Researcher: The target is 2-amino-4-hydroxy-6-hydroxymethyldihydropteridine pyrophosphokinase, a folate biosynthesis enzyme, here from a gammaproteobacterium.

Its sequence is: MNYTPLSQKAFLSIGSNIDAKTNINKVKLILDSYFDVTYSSIIQTSAEGFKGKDFLNLVCFFDTQLSPNELTLLLKKIEKSMGRTISQKGMSDRIIDLDLILYGDLIQNRDGIEVPSSDITKYKFVLEPLVEIAGDYIHPETNKTFTQSLSDLKIKP

The starting 64-residue minibinder is: EESEEEEYLELLKEAMPILSELLEWAKEQGNEELAGRLEGSLGNIKAQYEEAKAEIERRREERQ

Backbone model:
Amino acid sequence: MNYTPLSQKAFLSIGSNIDAKTNINKVKLILDSYFDVTYSSIIQTSAEGFKGKDFLNLVCFFDTQLSPNELTLLLKKIEKSMGRTISQKGMSDRIIDLDLILYGDLIQNRDGIEVPSSDITKYKFVLEPLVEIAGDYIHPETNKTFTQSLSDLKIKP
Amino acid sequence: EESEEEEYLELLKEAMPILSELLEWAKEQGNEELAGRLEGSLGNIKAQYEEAKAEIERRREERQ
Repeated sequence: MNYTPLSQKAFLSIGSNIDAKTNINKVKLILDSYFDVTYSSIIQTSAEGFKGKDFLNLVCFFDTQLSPNELTLLLKKIEKSMGRTISQKGMSDRIIDLDLILYGDLIQNRDGIEVPSSDITKYKFVLEPLVEIAGDYIHPETNKTFTQSLSDLKIKP
Repeated sequence: EESEEEEYLELLKEAMPILSELLEWAKEQGNEELAGRLEGSLGNIKAQYEEAKAEIERRREERQ
């Protein structure tokens, strides 16, 4: 039986620390070819307190009819295709991280899918860009908007 | 500038084999709807590549 699934709003966290600008631009081209994507600004995390390389991070959202499983498999395949083909055990000098962090109102933490991702409330480099592009969106577990969640973090002087 | 346009052309060129690999993967999964979307995406990227390439070549000819 084939039903057209209802469109759901999916949010991704995107990160890179190897040739990061180029790899982020490349993954944007790939994602834009499938989805109508809204991206945040890119956040740079300094490498001075961390050896070597700057991390670049951003978030995005789009509507999709892919199930959470189908979307996660697609994201993992994109990561693998952008990496070196030599070995999953070896090193790659091209790295992109694509994480599904929200999928509609789904609450799940099993089978390699954690939505809502705990990263949303752990890291300012995730929450701040979410506020930028979707500040009024309500986190399905906390029932707070992203803007409210960020305010709660910043109350501590 | 022309270097930014050539960087964009190179990004399109690098994305095409990635999309081709994703398309073949979707076919192997038996997901016809995803494969159809990926095939359309690959076509769009190819068209963008040819358009950007032609624009760069036209500008070079106009400068001669």

Where do they meet?

Modeller: The site lies mainly on two helical stretches of the target, Thr22 to Tyr34 and Glu70 to Met82, which face helices 1 and 2 of the binder. All structures and binding effects here are computed, not measured. Each design is compared with its parent sequence, the best one so far.

Researcher: What happens with Glu21 to Tyr and Ile45 to Gln in the binder?

Modeller: Glu21, on helix 1, forms a salt bridge with target Lys77 and a hydrogen bond to Ser81, while Ile45, on helix 2, rests against target Ser33. The pair is predicted to be deleterious. Tyr21 only grazes its neighbours, and Gln45 hydrogen bonds to the backbone of target Leu29. Losing the charge pair may be the cost, though either mutation could contribute.

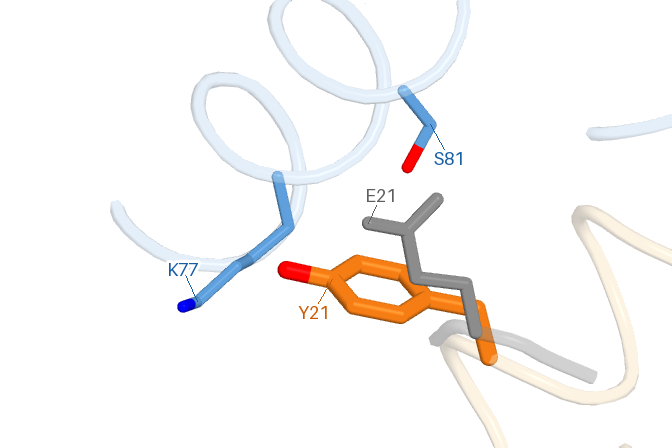
Glu21 to Tyr, with the old side chain gray, the new one orange, and target Lys77 and Ser81 blue. Each close-up shows one of several predicted models, with close polar atoms joined by dashes; the text counts only contacts that most of the models share.

Researcher: And Ala15 to Val with Glu21 to Asp?

Modeller: Ala15, on helix 1, scarcely reaches target Ile30, and Glu21 has the polar contacts just described. This design is superior by the score and becomes the parent sequence. Val15 lies against target Lys26 and Leu29, while Asp21 keeps the salt bridge and hydrogen bond. Valine plausibly fills space that alanine leaves empty, but its effect is not isolated.

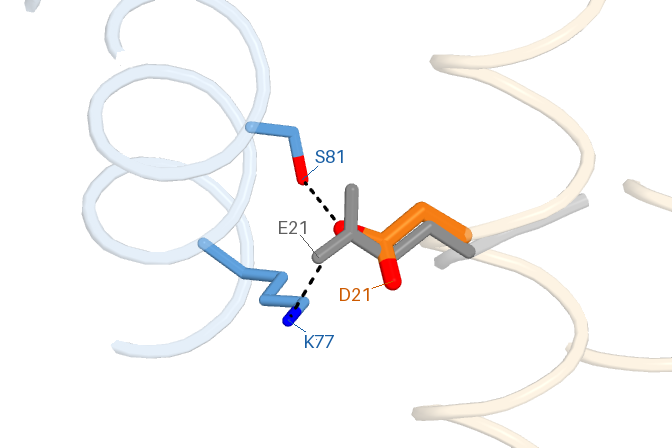
Glu21 to Asp beside target Lys77 and Ser81.

Researcher: What about Leu11 to Ile and Ser41 to Thr?

Modeller: Leu11, on helix 1, touches target Asn25, Lys26 and Leu29. Ser41, on helix 2, hydrogen bonds to the backbone of target Ser33. The result is inferior by the score. Ile11 trades target Leu29 for Thr22, and Thr41 keeps the bond, so the contacts explain little. Both new residues branch at the beta carbon, which may suit these helical positions less well.

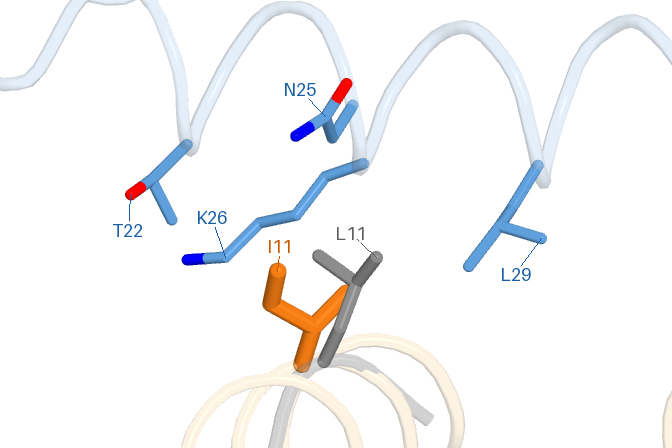
Leu11 to Ile among target Thr22, Asn25, Lys26 and Leu29.

Researcher: How does Leu34 to Met fare?

Modeller: Binder Leu34, on helix 2, leans on target Tyr34. The mutation is predicted to be beneficial and is carried forward. Met34 retains that contact and also reaches target Leu66 in a loop, so its longer, flexible side chain probably covers more nonpolar surface.

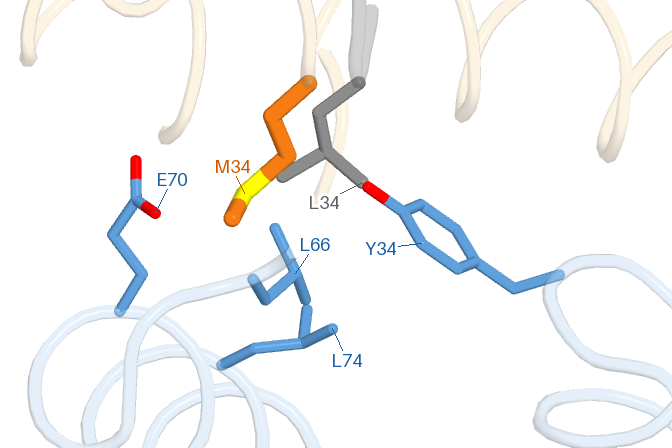
Leu34 to Met with target Tyr34, Leu66, Glu70 and Leu74.

Researcher: What do Asn31 to Thr and Arg37 to Glu do?

Modeller: Asn31, in the binder's loop, hydrogen bonds to target Glu70. Arg37, on helix 2, lies along target Tyr34 and bonds to its backbone. The change is predicted to be neutral, so the parent sequence stays. Both hydrogen bonds disappear, although Glu37 still touches the tyrosine. These bonds may add little because water can replace them.

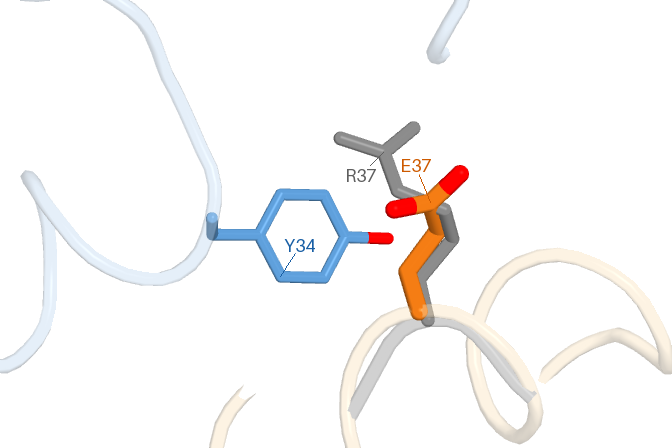
Arg37 to Glu next to target Tyr34.

Researcher: And Leu22 to Glu?

Modeller: Leu22, on helix 1, nestles against target Lys77 and Ile78. This design is far inferior by the score. Glu22 gains a hydrogen bond to target Tyr34 and a salt bridge to Lys77, but binder Trp25 loses target Leu73 and Leu74. The new bonds probably cannot repay stripping water from a carboxylate in a largely nonpolar patch.

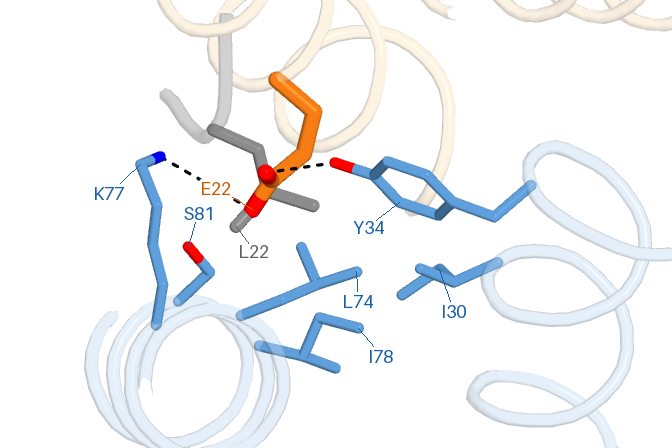
Leu22 to Glu amid target Tyr34, Leu74, Lys77 and Ile78.

Researcher: What comes of Leu11 to Tyr with Trp25 to Ala?

Modeller: Leu11 now touches target Asn25 and Lys26, while binder Trp25, on helix 1, spans target Leu73, Leu74 and Lys77. Together the mutations are predicted to be deleterious. Tyr11 adds target Thr22, but Ala25 merely brushes target Lys77. Losing the broad indole surface is the likelier cause, though the two are not separated.

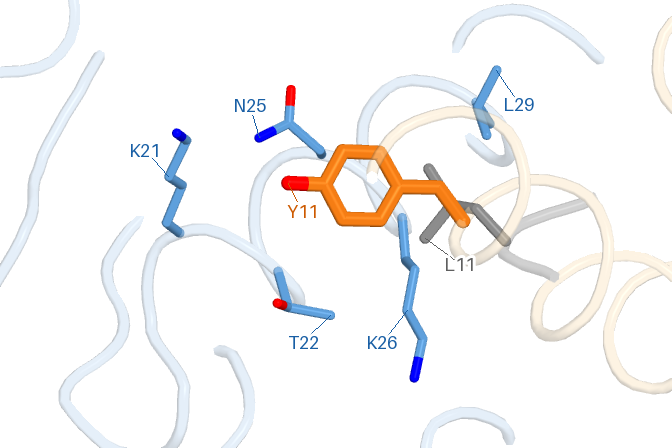
Leu11 to Tyr near target Thr22, Asn25, Lys26 and Leu29.

Researcher: What about Leu38 to Ala?

Modeller: Leu38, on helix 2, sits against target Tyr34. Shortening it is predicted to be strongly deleterious. Ala38 hardly reaches the tyrosine, and binder Met34 loses contact with it too, suggesting that bulk here supports the surrounding packing.

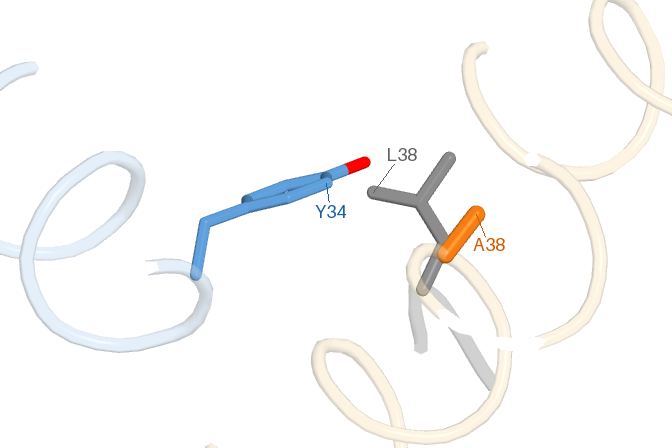
Leu38 to Ala opposite target Tyr34.

Researcher: And Leu38 to Val with Ser41 to Asn?

Modeller: Leu38 covers target Tyr34, and Ser41 bonds to the backbone of target Ser33. By the score, this design is far inferior. Both new residues touch the same partners, but Asn41 lacks the hydrogen bond. That loss, valine's shorter reach, or both could be responsible.

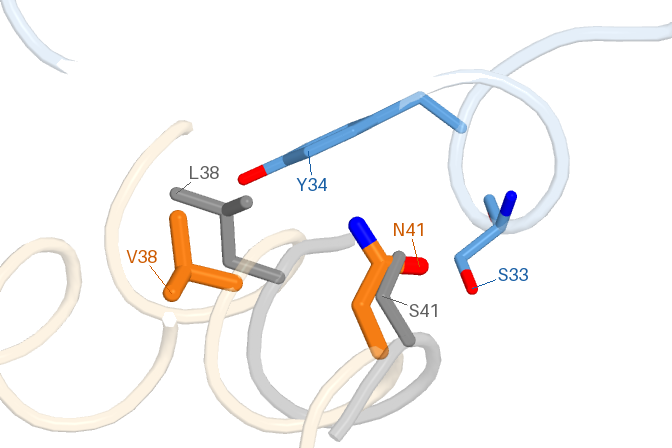
Ser41 to Asn and Leu38 to Val with target Ser33 and Tyr34.

Researcher: How does Leu38 to Phe compare?

Modeller: Again the leucine starts on target Tyr34. This mutation is predicted to be neutral and is not kept. Phe38 holds the tyrosine and adds target Leu74, while binder Val15 loses target Ile30. The position seems to accept another large hydrophobic residue without profiting from extra size.

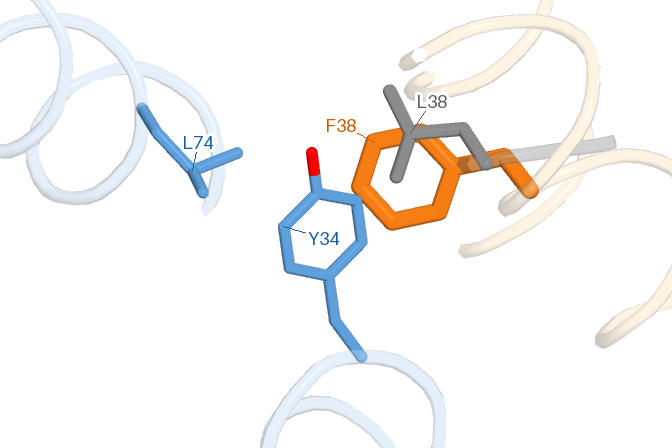
Leu38 to Phe beside target Tyr34 and Leu74.

Researcher: What happens with Val15 to Ser and Arg37 to Leu?

Modeller: Val15 contacts target Lys26, Leu29 and Ile30, and binder Arg37 bonds to the backbone of target Tyr34. The combination is predicted to be strongly deleterious. Both replacements make only glancing contact. Since an earlier design loses the arginine's bond without penalty, a small polar serine on nonpolar surface is the main suspect, though Leu37 may contribute.

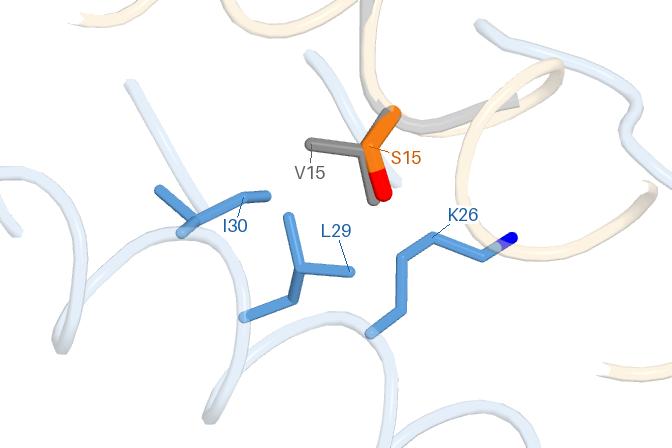
Val15 to Ser facing target Lys26, Leu29 and Ile30.

Researcher: And Asp21 to Tyr with Glu33 to Gln?

Modeller: Asp21 forms salt bridges with target Lys77 and Arg84 and a hydrogen bond to Ser81. Binder Glu33, on helix 2, has no lasting target contact. The design is inferior by the score. Tyr21 rests on target Lys77 and Ser81 without those polar bonds, and Gln33 stays clear. As with the earlier tyrosine here, this suggests the basic patch prefers an acid.

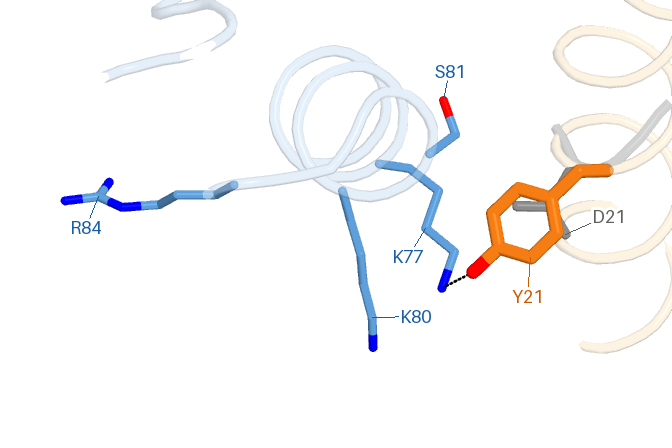
Asp21 to Tyr among target Lys77, Lys80, Ser81 and Arg84.

Researcher: What does Ile18 to Val do?

Modeller: Ile18, on helix 1, touches target Ile30, Ser81 and Met82. The mutation is predicted to be neutral, leaving the parent sequence unchanged. Val18 keeps the same partners, so the missing methyl group apparently matters little.

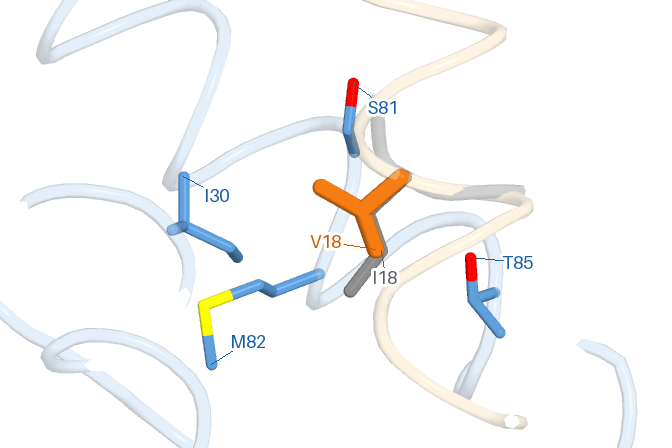
Ile18 to Val near target Ile30, Ser81 and Met82.

Researcher: And Leu22 to Thr with Asn31 to Met?

Modeller: Leu22 touches target Lys77 and Ile78, and binder Asn31 bonds to target Glu70. This pair is predicted to be strongly deleterious. Thr22 leaves the leucine's partners and hydrogen bonds to target Tyr34, while Met31 simply touches target Glu70. As with glutamate, a polar residue seems a poor substitute for Leu22, though Met31 may share the blame.

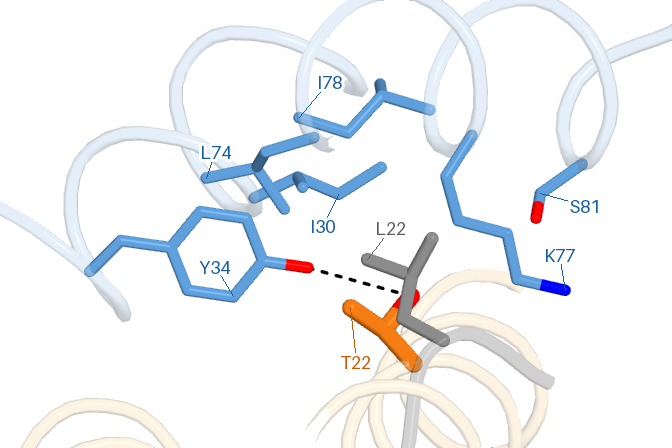
Leu22 to Thr amid target Tyr34, Lys77 and Ile78.

Researcher: What about Leu11 to Glu with Ile18 to Tyr?

Modeller: Leu11 lies on target Asn25 and Lys26, and binder Ile18 on target Ile30, Ser81 and Met82. This design is superior by the score, and both mutations enter the parent sequence. Those contacts persist, while Glu11 adds a hydrogen bond to target Asn25 and Tyr18 adds one to target Lys26. Gaining polar bonds without giving up packing probably helps, but neither mutation can be credited alone.

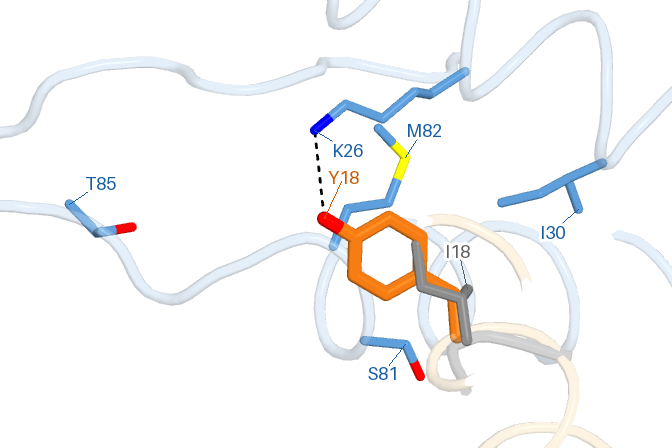
Ile18 to Tyr with target Lys26, Ile30, Ser81 and Met82.

Researcher: How do Tyr18 to Lys and Trp25 to Tyr fare?

Modeller: Tyr18 bonds to target Lys26 and touches Ile30, Ser81 and Met82, while binder Trp25 covers target Leu73, Leu74 and Lys77. The design is far inferior by the score. No reliable binding pose emerges, so repulsion from target Lys26 and reduced aromatic surface are only guesses.

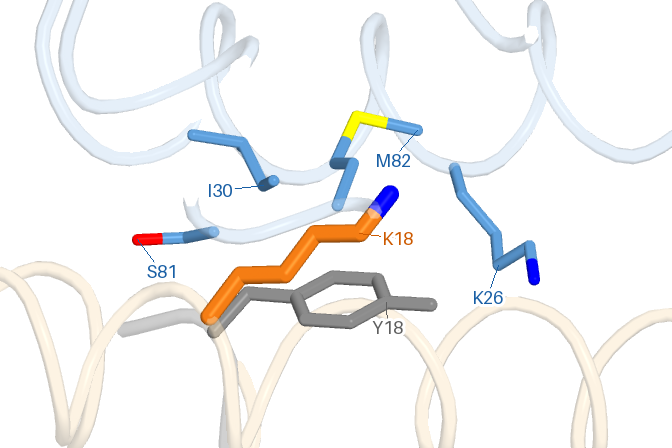
Tyr18 to Lys, laid onto the parent's pose, with target Lys26, Ile30, Ser81 and Met82.

Researcher: Which design is best overall?

Modeller: It carries Leu11 to Glu, Ala15 to Val, Ile18 to Tyr, Glu21 to Asp and Leu34 to Met. It is far superior to the start by the score, with a confidently predicted interface.

Its sequence is: EESEEEEYLEELKEVMPYLSDLLEWAKEQGNEEMAGRLEGSLGNIKAQYEEAKAEIERRREERQ

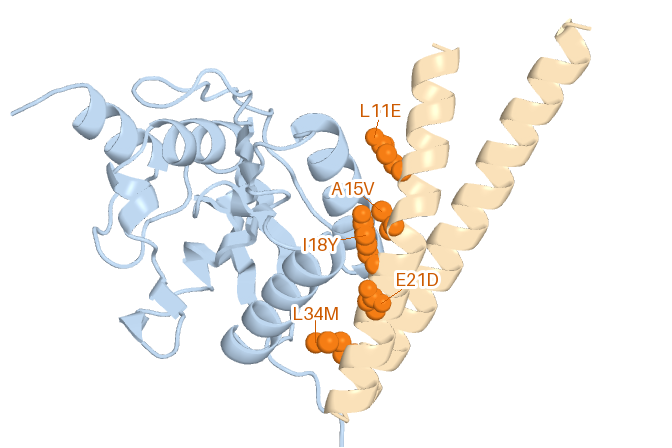
The final complex, with the target pale blue, the binder pale orange and the changed side chains as orange spheres.

Researcher: What does this target want from a binder?

Modeller: The predictions favor a hydrophobic core. On the binder's helix 1, that means Val15 against target Leu29 and Ile30, Leu22 against target Ile78, and Trp25 across target Leu73 and Leu74. On helix 2, Met34 and leucine or phenylalanine at 38 cover target Tyr34.

Around that core, the favored designs have an acid at binder position 21 and hydrogen bonds from Glu11, Tyr18 and Ser41, though this evidence comes from paired mutations. The predictions argue against polar residues at binder positions 15 and 22, smaller side chains at 25 and 38, and trading core packing for a new hydrogen bond.